# Mutating a nanobody against a Kribbella cupredoxin-like protein

The target is an EfeO-type cupredoxin-like domain-containing protein from Kribbella.

Target sequence: MATGVVVVGSTPASAHKAGHVSVKSSLKVRPPLLKRPRVRCHESGAIVVITLRNRSRTALHFEVRLSAGEYQEALPVMLLPRGTDSVEFHGVPDGSYLTEVLNDVGEYVADRRFRVSCNAAPAPADHRRTES

Starting nanobody, numbered sequentially along the chain: QVQLQESGGGLVQAGGSLRLSCAASGSLFNIESMGWYRQAPGKQRELVAAIFRNGFTYYANSVKGRFTISRDNAANTVYLQMNSLKPEDTAVYYCNVLRAVNPNYIDEYWGQGTQVTVSS

Predicted structure:
């Protein structure tokens, strides 16, 4: 029993455990799907939710960057194989934003533009059309 | 190629602790991540914990606060310290190593698995 058969877990026989061989797969890496950002307005700035879907069959780690002018923030995200997850940026001021997704070697693999317009009050009664 | 040697499983009473080890050898350049999946009978294999090349760590919600993943880069070994074990942690635990081959492909390596059994 303790010889010739690799028994997972409670088999301590060091001689036949030496040199375990791993099972290998080569898997194609696909860019993640970057979904449309969601914006929730708050008094201290917007909450921007960036959702990604991993189209690859391995767990992958990315950096999600959010930028507009002087605002520049980044958050890490890990995605399970074929999984979806989100990151939240808090205190985001109004502006036109670029979301960028970078892999672990710094390559851009997805991007999307969107606007945050939480503090854009409706214009006072302003007649851009003249007359009637 | 990458070879993996897993150890540290076994039988433990609920509330106890175990430490899993996975030593990697062979072609170890560009290791993207090391970690563990687990699979209980009749269930899908799930990612339990991983540590990435940049130091980022991931934990499944069911193990946060109880399990700690760490890496010894000199020994090319990843450890999973499992504390406060529960019967629902009973599973075969598989070491998982990802090696970035090029921008379009990743090599995934699996160990043979180690049984963890937590009795009530």
């Amino acid at each position: 029993m303790a010889t010739g058969v690799v028994v997972v877990g409670s088999t301590p026989a060091s001689a036949h455990k030496a040199g375990h061989v791993s099972v290998k797969s080569s898997l194609k890496v696909r860019p993640p799907l970057l979904k449309r950002p969601r914006v929730r307005c708050h008094e201290s700035g917007a909450i921007v939710v960036i959702t990604l879907r991993n189209r690859s069959r391995t767990a992958l780690h990315f950096e999600v960057r959010l930028s507009a002018g002087e605002y520049q923030e980044a958050l890490p995200v890990m995605l399970l194989p074929r999984g979806t997850d989100s990151v939240e940026f808090h205190g985001v001021p109004d502006g036109s934003y670029l979301t960028e997704v970078l892999n672990d070697v710094g390559e851009y693999v997805a991007d999307r533009r969107f606007r945050v317009s939480c503090n854009a009050a409706p214009a006072p009664a302003d007649h851009r059309r003249t007359e009637s | 190629q990458v070879q993996l040697q897993e150890s540290g499983g076994g039988l433990v009473q609920a509330g106890g602790s175990l430490r899993l080890s996975c030593a990697a050898s062979g072609s170890l350049f560009n290791i993207e991540s090391m970690g563990w999946y687990r699979q209980a009978p009749g269930k899908q294999r799930e990612l339990v914990a991983a540590i990435f090349r940049n130091g980022f760590t991931y934990y499944a919600n069911s193990v946060k606060g109880r399990f700690t993943i760490s890496r010894d880069n000199a020994a090319n070994t990843v450890y999973l310290q499992m504390n406060s074990l529960k019967p629902e942690d009973t599973a075969v635990y598989y070491c998982n190593v990802l090696r970035a081959v090029n921008p379009n492909y990743i090599d995934e390596y699996w160990g043979q698995g180690t049984q963890v059994t937590v009795s009530s």

Every structure and binding effect described here is a computational prediction, with nothing measured.

## Candidate 1: E32L and I106Q

In silico, E32L with I106Q lowered affinity sharply. The binder's E32 in CDR1 had sat against the target's like-charged D104. I106 in CDR3 had made a backbone hydrogen bond with target L27 and packed against V29 and T58. The variant had no reliable pose, leaving the cause unclear.

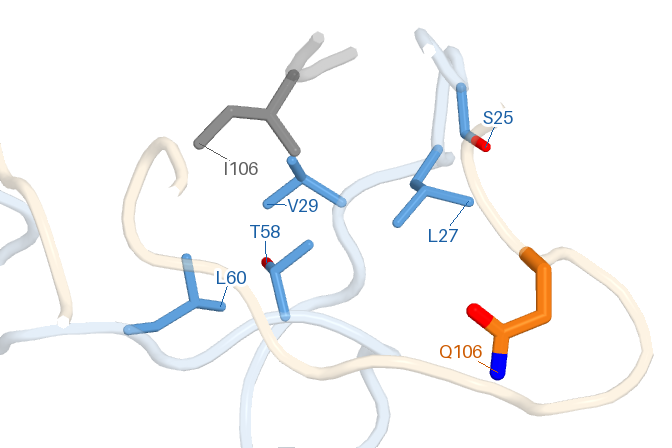
I106Q laid onto the earlier pose near target L27, V29 and T58, with the old side chain gray, the new one orange and target residues blue. Each close-up shows one of several predicted models, with close polar atoms joined by dashes; only those that persist from model to model count as bonds in the text.

## Candidate 2: N54L and I106Q

Consider N54L with I106Q: predicted affinity rose relative to the starting design. In CDR2, position 54 traded a hydrogen bond to target H61 for packing against D104, which binder E32 stopped leaning on. Q106 kept its contacts with target L27 and V29 and hydrogen-bonded to T58, a natural partner for an amide. Either mutation could have helped, and both were carried forward.

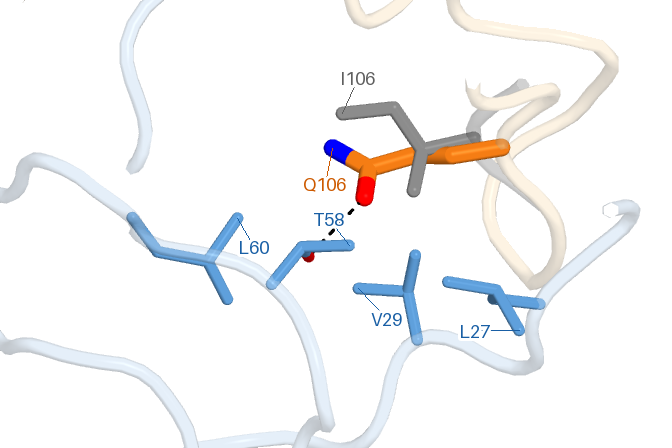
I106Q beside target L27, V29, T58 and L60.

## Candidate 3: R53K and N102S

I'd call R53K with N102S a loser for predicted binding, compared with the best design so far. R53 in CDR2 had rested on target D104, whereas lysine only grazed D104 and V105. CDR3 position 102 made no lasting contact in either form. Arginine's broad, flat tip may suit this acidic spot better, although N102S could also have mattered.

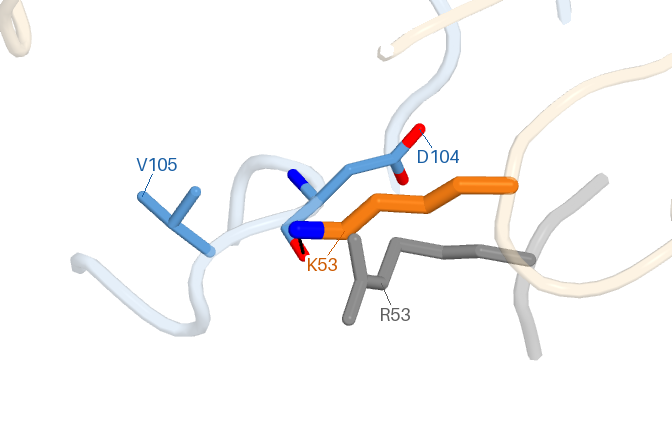
R53K beside target D104 and V105.

## Candidate 4: R53N and L98F

The computed effect of R53N with L98F on affinity was strongly detrimental. R53 had reached target D104, and L98 in CDR3 had packed against target T58. No convincing pose emerged. Asparagine may have been too short, or phenylalanine too bulky.

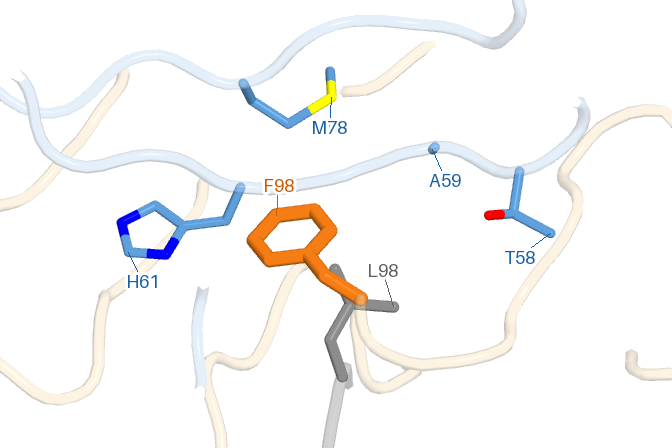
L98F near target T58, A59, H61 and M78.

## Candidate 5: Y58P and P103A

The calculations indicated that Y58P with P103A heavily disfavored complex formation. The binder's Y58 in CDR2 had covered target M78 and L80, while its P103 in CDR3 had just brushed V29 and E107. The variant could not be placed with confidence. Proline removes the aromatic ring and can disrupt a strand, and losing the other proline may have loosened CDR3.

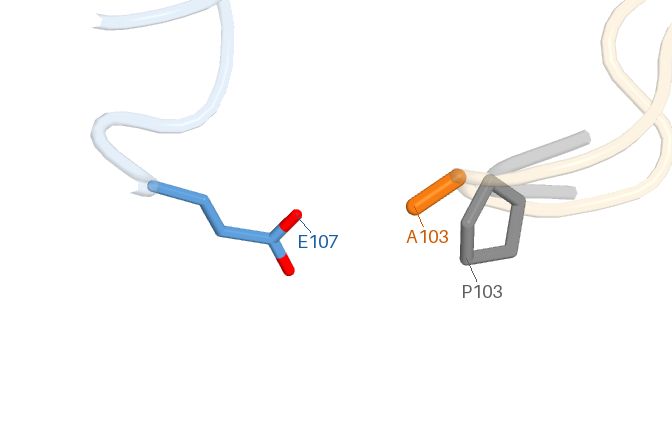
P103A near target E107.

## Candidate 6: F56L and L98D

In the F56L and L98D variant, predicted recognition was far poorer than in the best design so far. F56 in CDR2 had lain against target H61 and P76, and L98 against T58. With no trustworthy pose, I can only suspect the lost ring or the cost of burying a charge where leucine had packed.

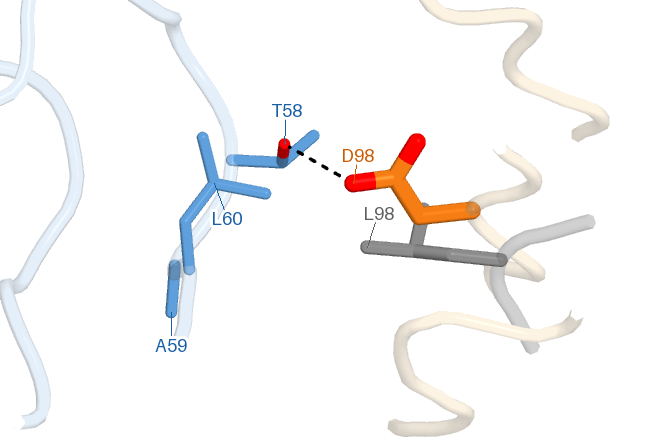
L98D near target T58, A59 and L60.

## Candidate 7: D107N and E108D

In silico, D107N with E108D reduced affinity greatly. In CDR3, D107 had hydrogen-bonded to target S26, while E108 had paired with the backbone of S25 and packed against L27. The binder moved to a different pose, where neither new residue held a steady contact. Removing one charge and shortening the neighboring side chain looks conservative, but may have undermined the pairing with this target strand.

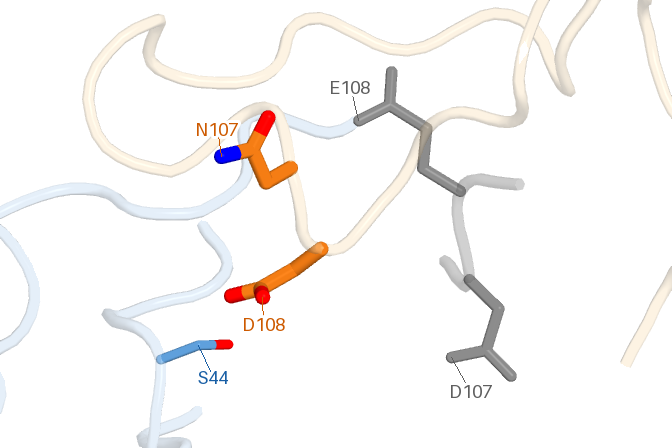
D107N and E108D near target S44, with the old binder laid onto the new pose.

## Candidate 8: F52R and Y58L

Consider F52R with Y58L: modelled affinity fell far below that of the best design so far. F52 in CDR2 had nestled against target A59, L60, H61 and M78, with Y58 extending the coverage to L80. No dependable pose was found. This largely nonpolar patch probably suited two rings better than a charge and a smaller side chain.

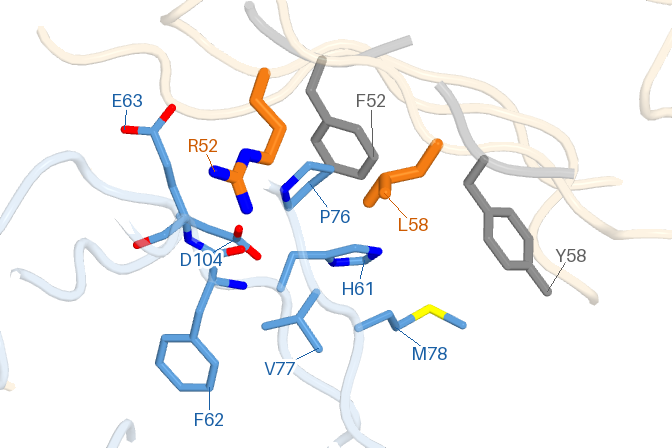
F52R and Y58L near target H61, P76, V77 and M78.

## Candidate 9: E32L and A100K

I'd call E32L with A100K a winner for predicted binding. Leucine removed the negative charge near target D104 and only lightly touched D104 and V105. In CDR3, A100 had made no steady contact, but lysine formed a salt bridge with target E107. Both changes plausibly suited this acidic region, even though framework L47 lost contact with target L80.

Both were kept. The design now included the two mutations of candidate 1, so their effect apparently depended on the surrounding sequence.

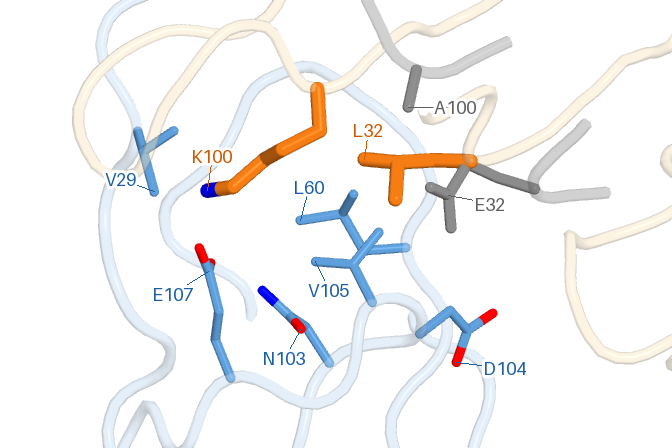
E32L and A100K near target D104, V105 and E107.

## Candidate 10: R53K and L98I

The predicted effect of R53K with L98I on affinity was severely detrimental. R53 had been packing against target D104 and V105 and hydrogen-bonding to the D104 backbone, but lysine barely reached D104. I98 still packed against target T58. The visible loss again pointed to arginine, though isoleucine's different branching may have contributed.

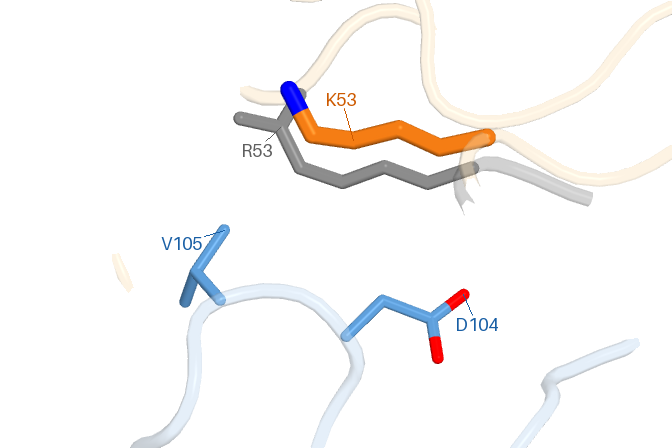
R53K next to target D104 and V105.

## Candidate 11: Y58M and K100R

The calculations indicated that Y58M with K100R disfavored complex formation. M58 kept the contacts with target M78 and L80 and added L79. R100 retained the salt bridge to E107 and gained packing against V29 and V105, while binder R53 lost V105. The two arginines may have competed for space, or flexible methionine may have been a poor substitute for a ring. The added contacts did not explain the result.

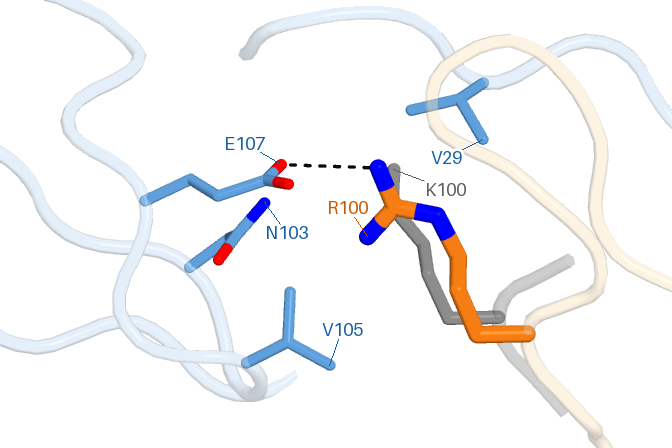
K100R among target V29, N103, V105 and E107.

## Candidate 12: Y58H and E108G

In the Y58H and E108G variant, modelled recognition was much poorer than in the best design so far, and no reliable pose emerged. Histidine offered target M78 and L80 a smaller, more polar ring. Glycine removed the side chain that had packed against L27, and its flexibility may have weakened the backbone pairing with S25.

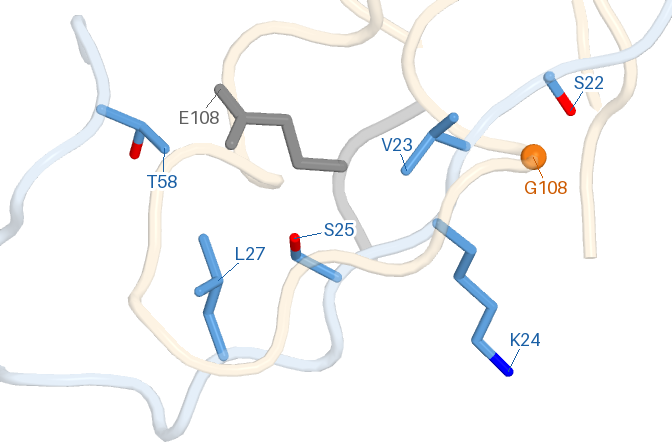
E108G laid onto the earlier pose near target K24, S25, L27 and T58.

## Candidate 13: Y58N and E108K

In silico, Y58N with E108K cut affinity steeply. The variant had no confident placement. Small, polar asparagine seemed ill suited to covering target M78 and L80, while lysine reversed a charge beside S25 and L27, on a target strand that already carries K24 and K28.

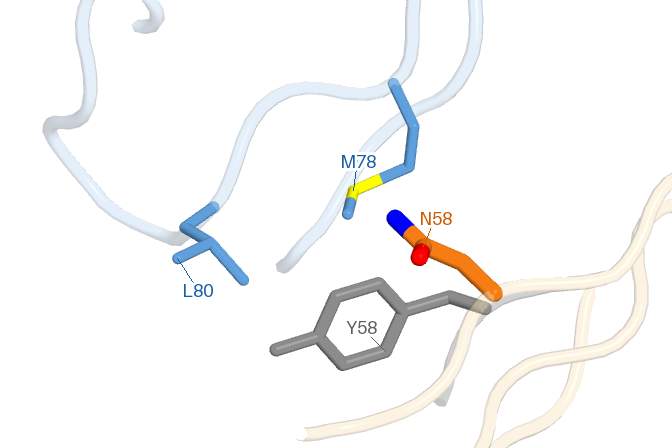
Y58N laid onto the earlier pose near target M78 and L80.

## Candidate 14: F52V and E108Q

Consider F52V with E108Q: predicted affinity dropped far below that of the best design so far. Valine was probably too small to span target A59, L60, H61 and M78. Glutamine preserved the length of the side chain beside L27 but removed its charge. Without a credible pose, neither could be singled out.

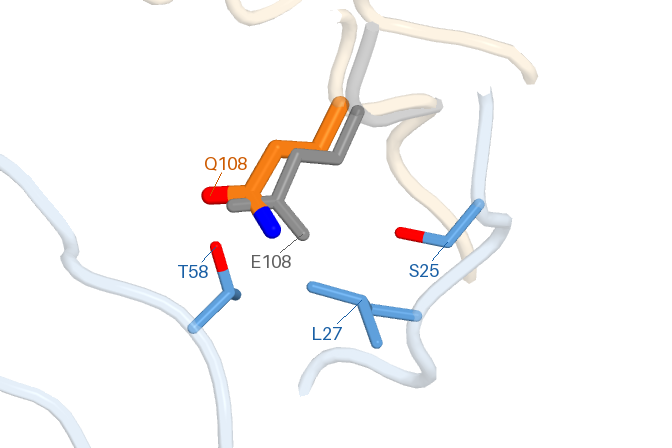
E108Q near target S25, L27 and T58.

## Candidate 15: T57I and R99L

I'd call T57I with R99L a winner for predicted binding. Neither position 57 in CDR2 nor 99 in CDR3 made steady contact with the target, before or after. Binder F56 shifted from target P76 to M78, and Q106 lost its hydrogen bond to T58. The contacts gave no clear explanation, although the new hydrophobic side chains may have helped shape the loops. Both were carried forward.

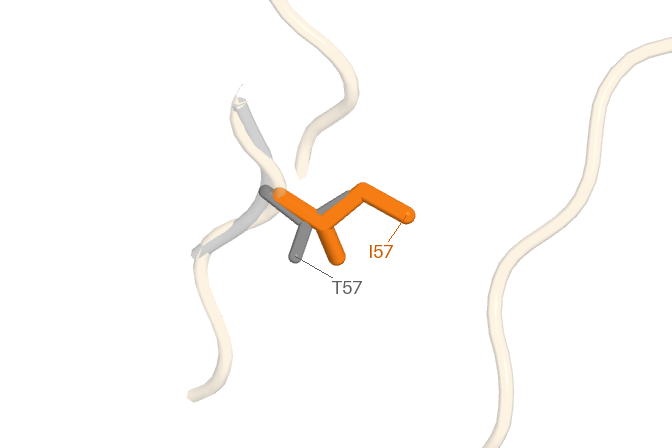
T57I, with no target residue close enough to be drawn.

## Candidate 16: L54Y and Y105L

The computed effect of L54Y with Y105L on affinity was detrimental. Y54 still packed against target D104 and added a hydrogen bond to its backbone. In CDR3, Y105 had lain across target L27 and K28, whereas leucine touched S26 instead. Binder F56 regained P76, and Q106 regained its bond to T58. Losing the ring at 105 may have outweighed these gains, but it was not tested alone.

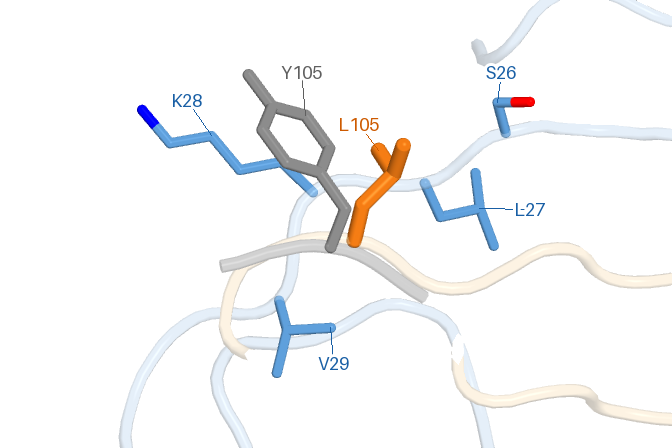
Y105L beside target S26, L27, K28 and V29.

## Candidate 17: F56I and Y58F

The calculations indicated that F56I with Y58F strongly disfavored complex formation. I56 kept target H61 but lost M78. F58 still covered M78 and L80, and Q106 recovered its hydrogen bond to T58. The lost ring at 56 was the more visible suspect, though tyrosine's hydroxyl may also have mattered.

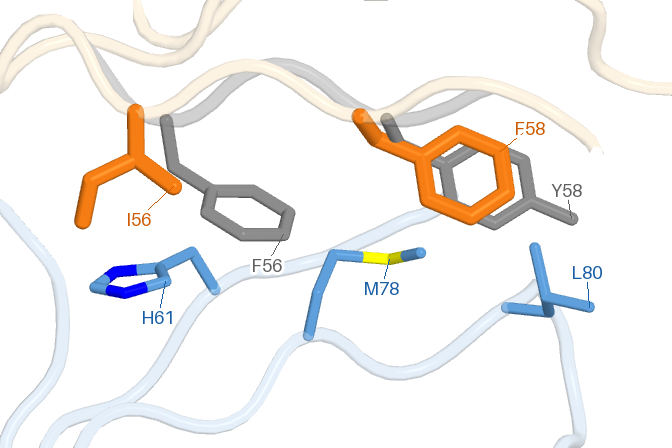
F56I and Y58F beside target H61, M78 and L80.

## The resulting design

Candidate 15 was the best overall, carrying E32L, N54L, T57I, R99L, A100K and I106Q. Its predicted binding was far better than that of the starting design, and its interface was modelled with confidence.

Final sequence: QVQLQESGGGLVQAGGSLRLSCAASGSLFNILSMGWYRQAPGKQRELVAAIFRLGFIYYANSVKGRFTISRDNAANTVYLQMNSLKPEDTAVYYCNVLLKVNPNYQDEYWGQGTQVTVSS

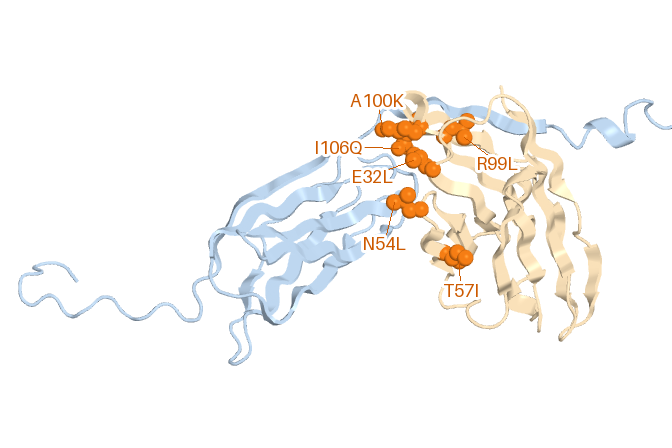
The whole final complex, with the target pale blue, the binder pale orange and side chains that differ from the start as orange spheres.

## What this target wants from a binder

Mutations always came in pairs, so the preferences of individual positions remain inferences.

The predictions favor a binder that pairs with the target's extended stretch from V21 to V29. Binder N104, Q106, E108 and W110 supplied backbone hydrogen bonds, joined by V2 and L4 in the framework. Alongside them, the models favor a ring at 105 over target L27 and K28, and acidic residues at 107 and 108, which formed salt bridges with target K24 and R57 in the final design.

They also favor aromatic side chains at binder F52, F56 and Y58, covering the target patch of L60, H61, M78 and L80, with leucine at 98 against target T58. Around the target's acidic D104 and E107, the preferred combination was arginine at binder position 53, lysine at 100 and uncharged leucines at 32 and 54.

The predictions argue against shrinking the rings, replacing R53 or L98, or altering the acidic pair in CDR3. Even mild-looking substitutions there appeared only in candidates with weaker predicted binding.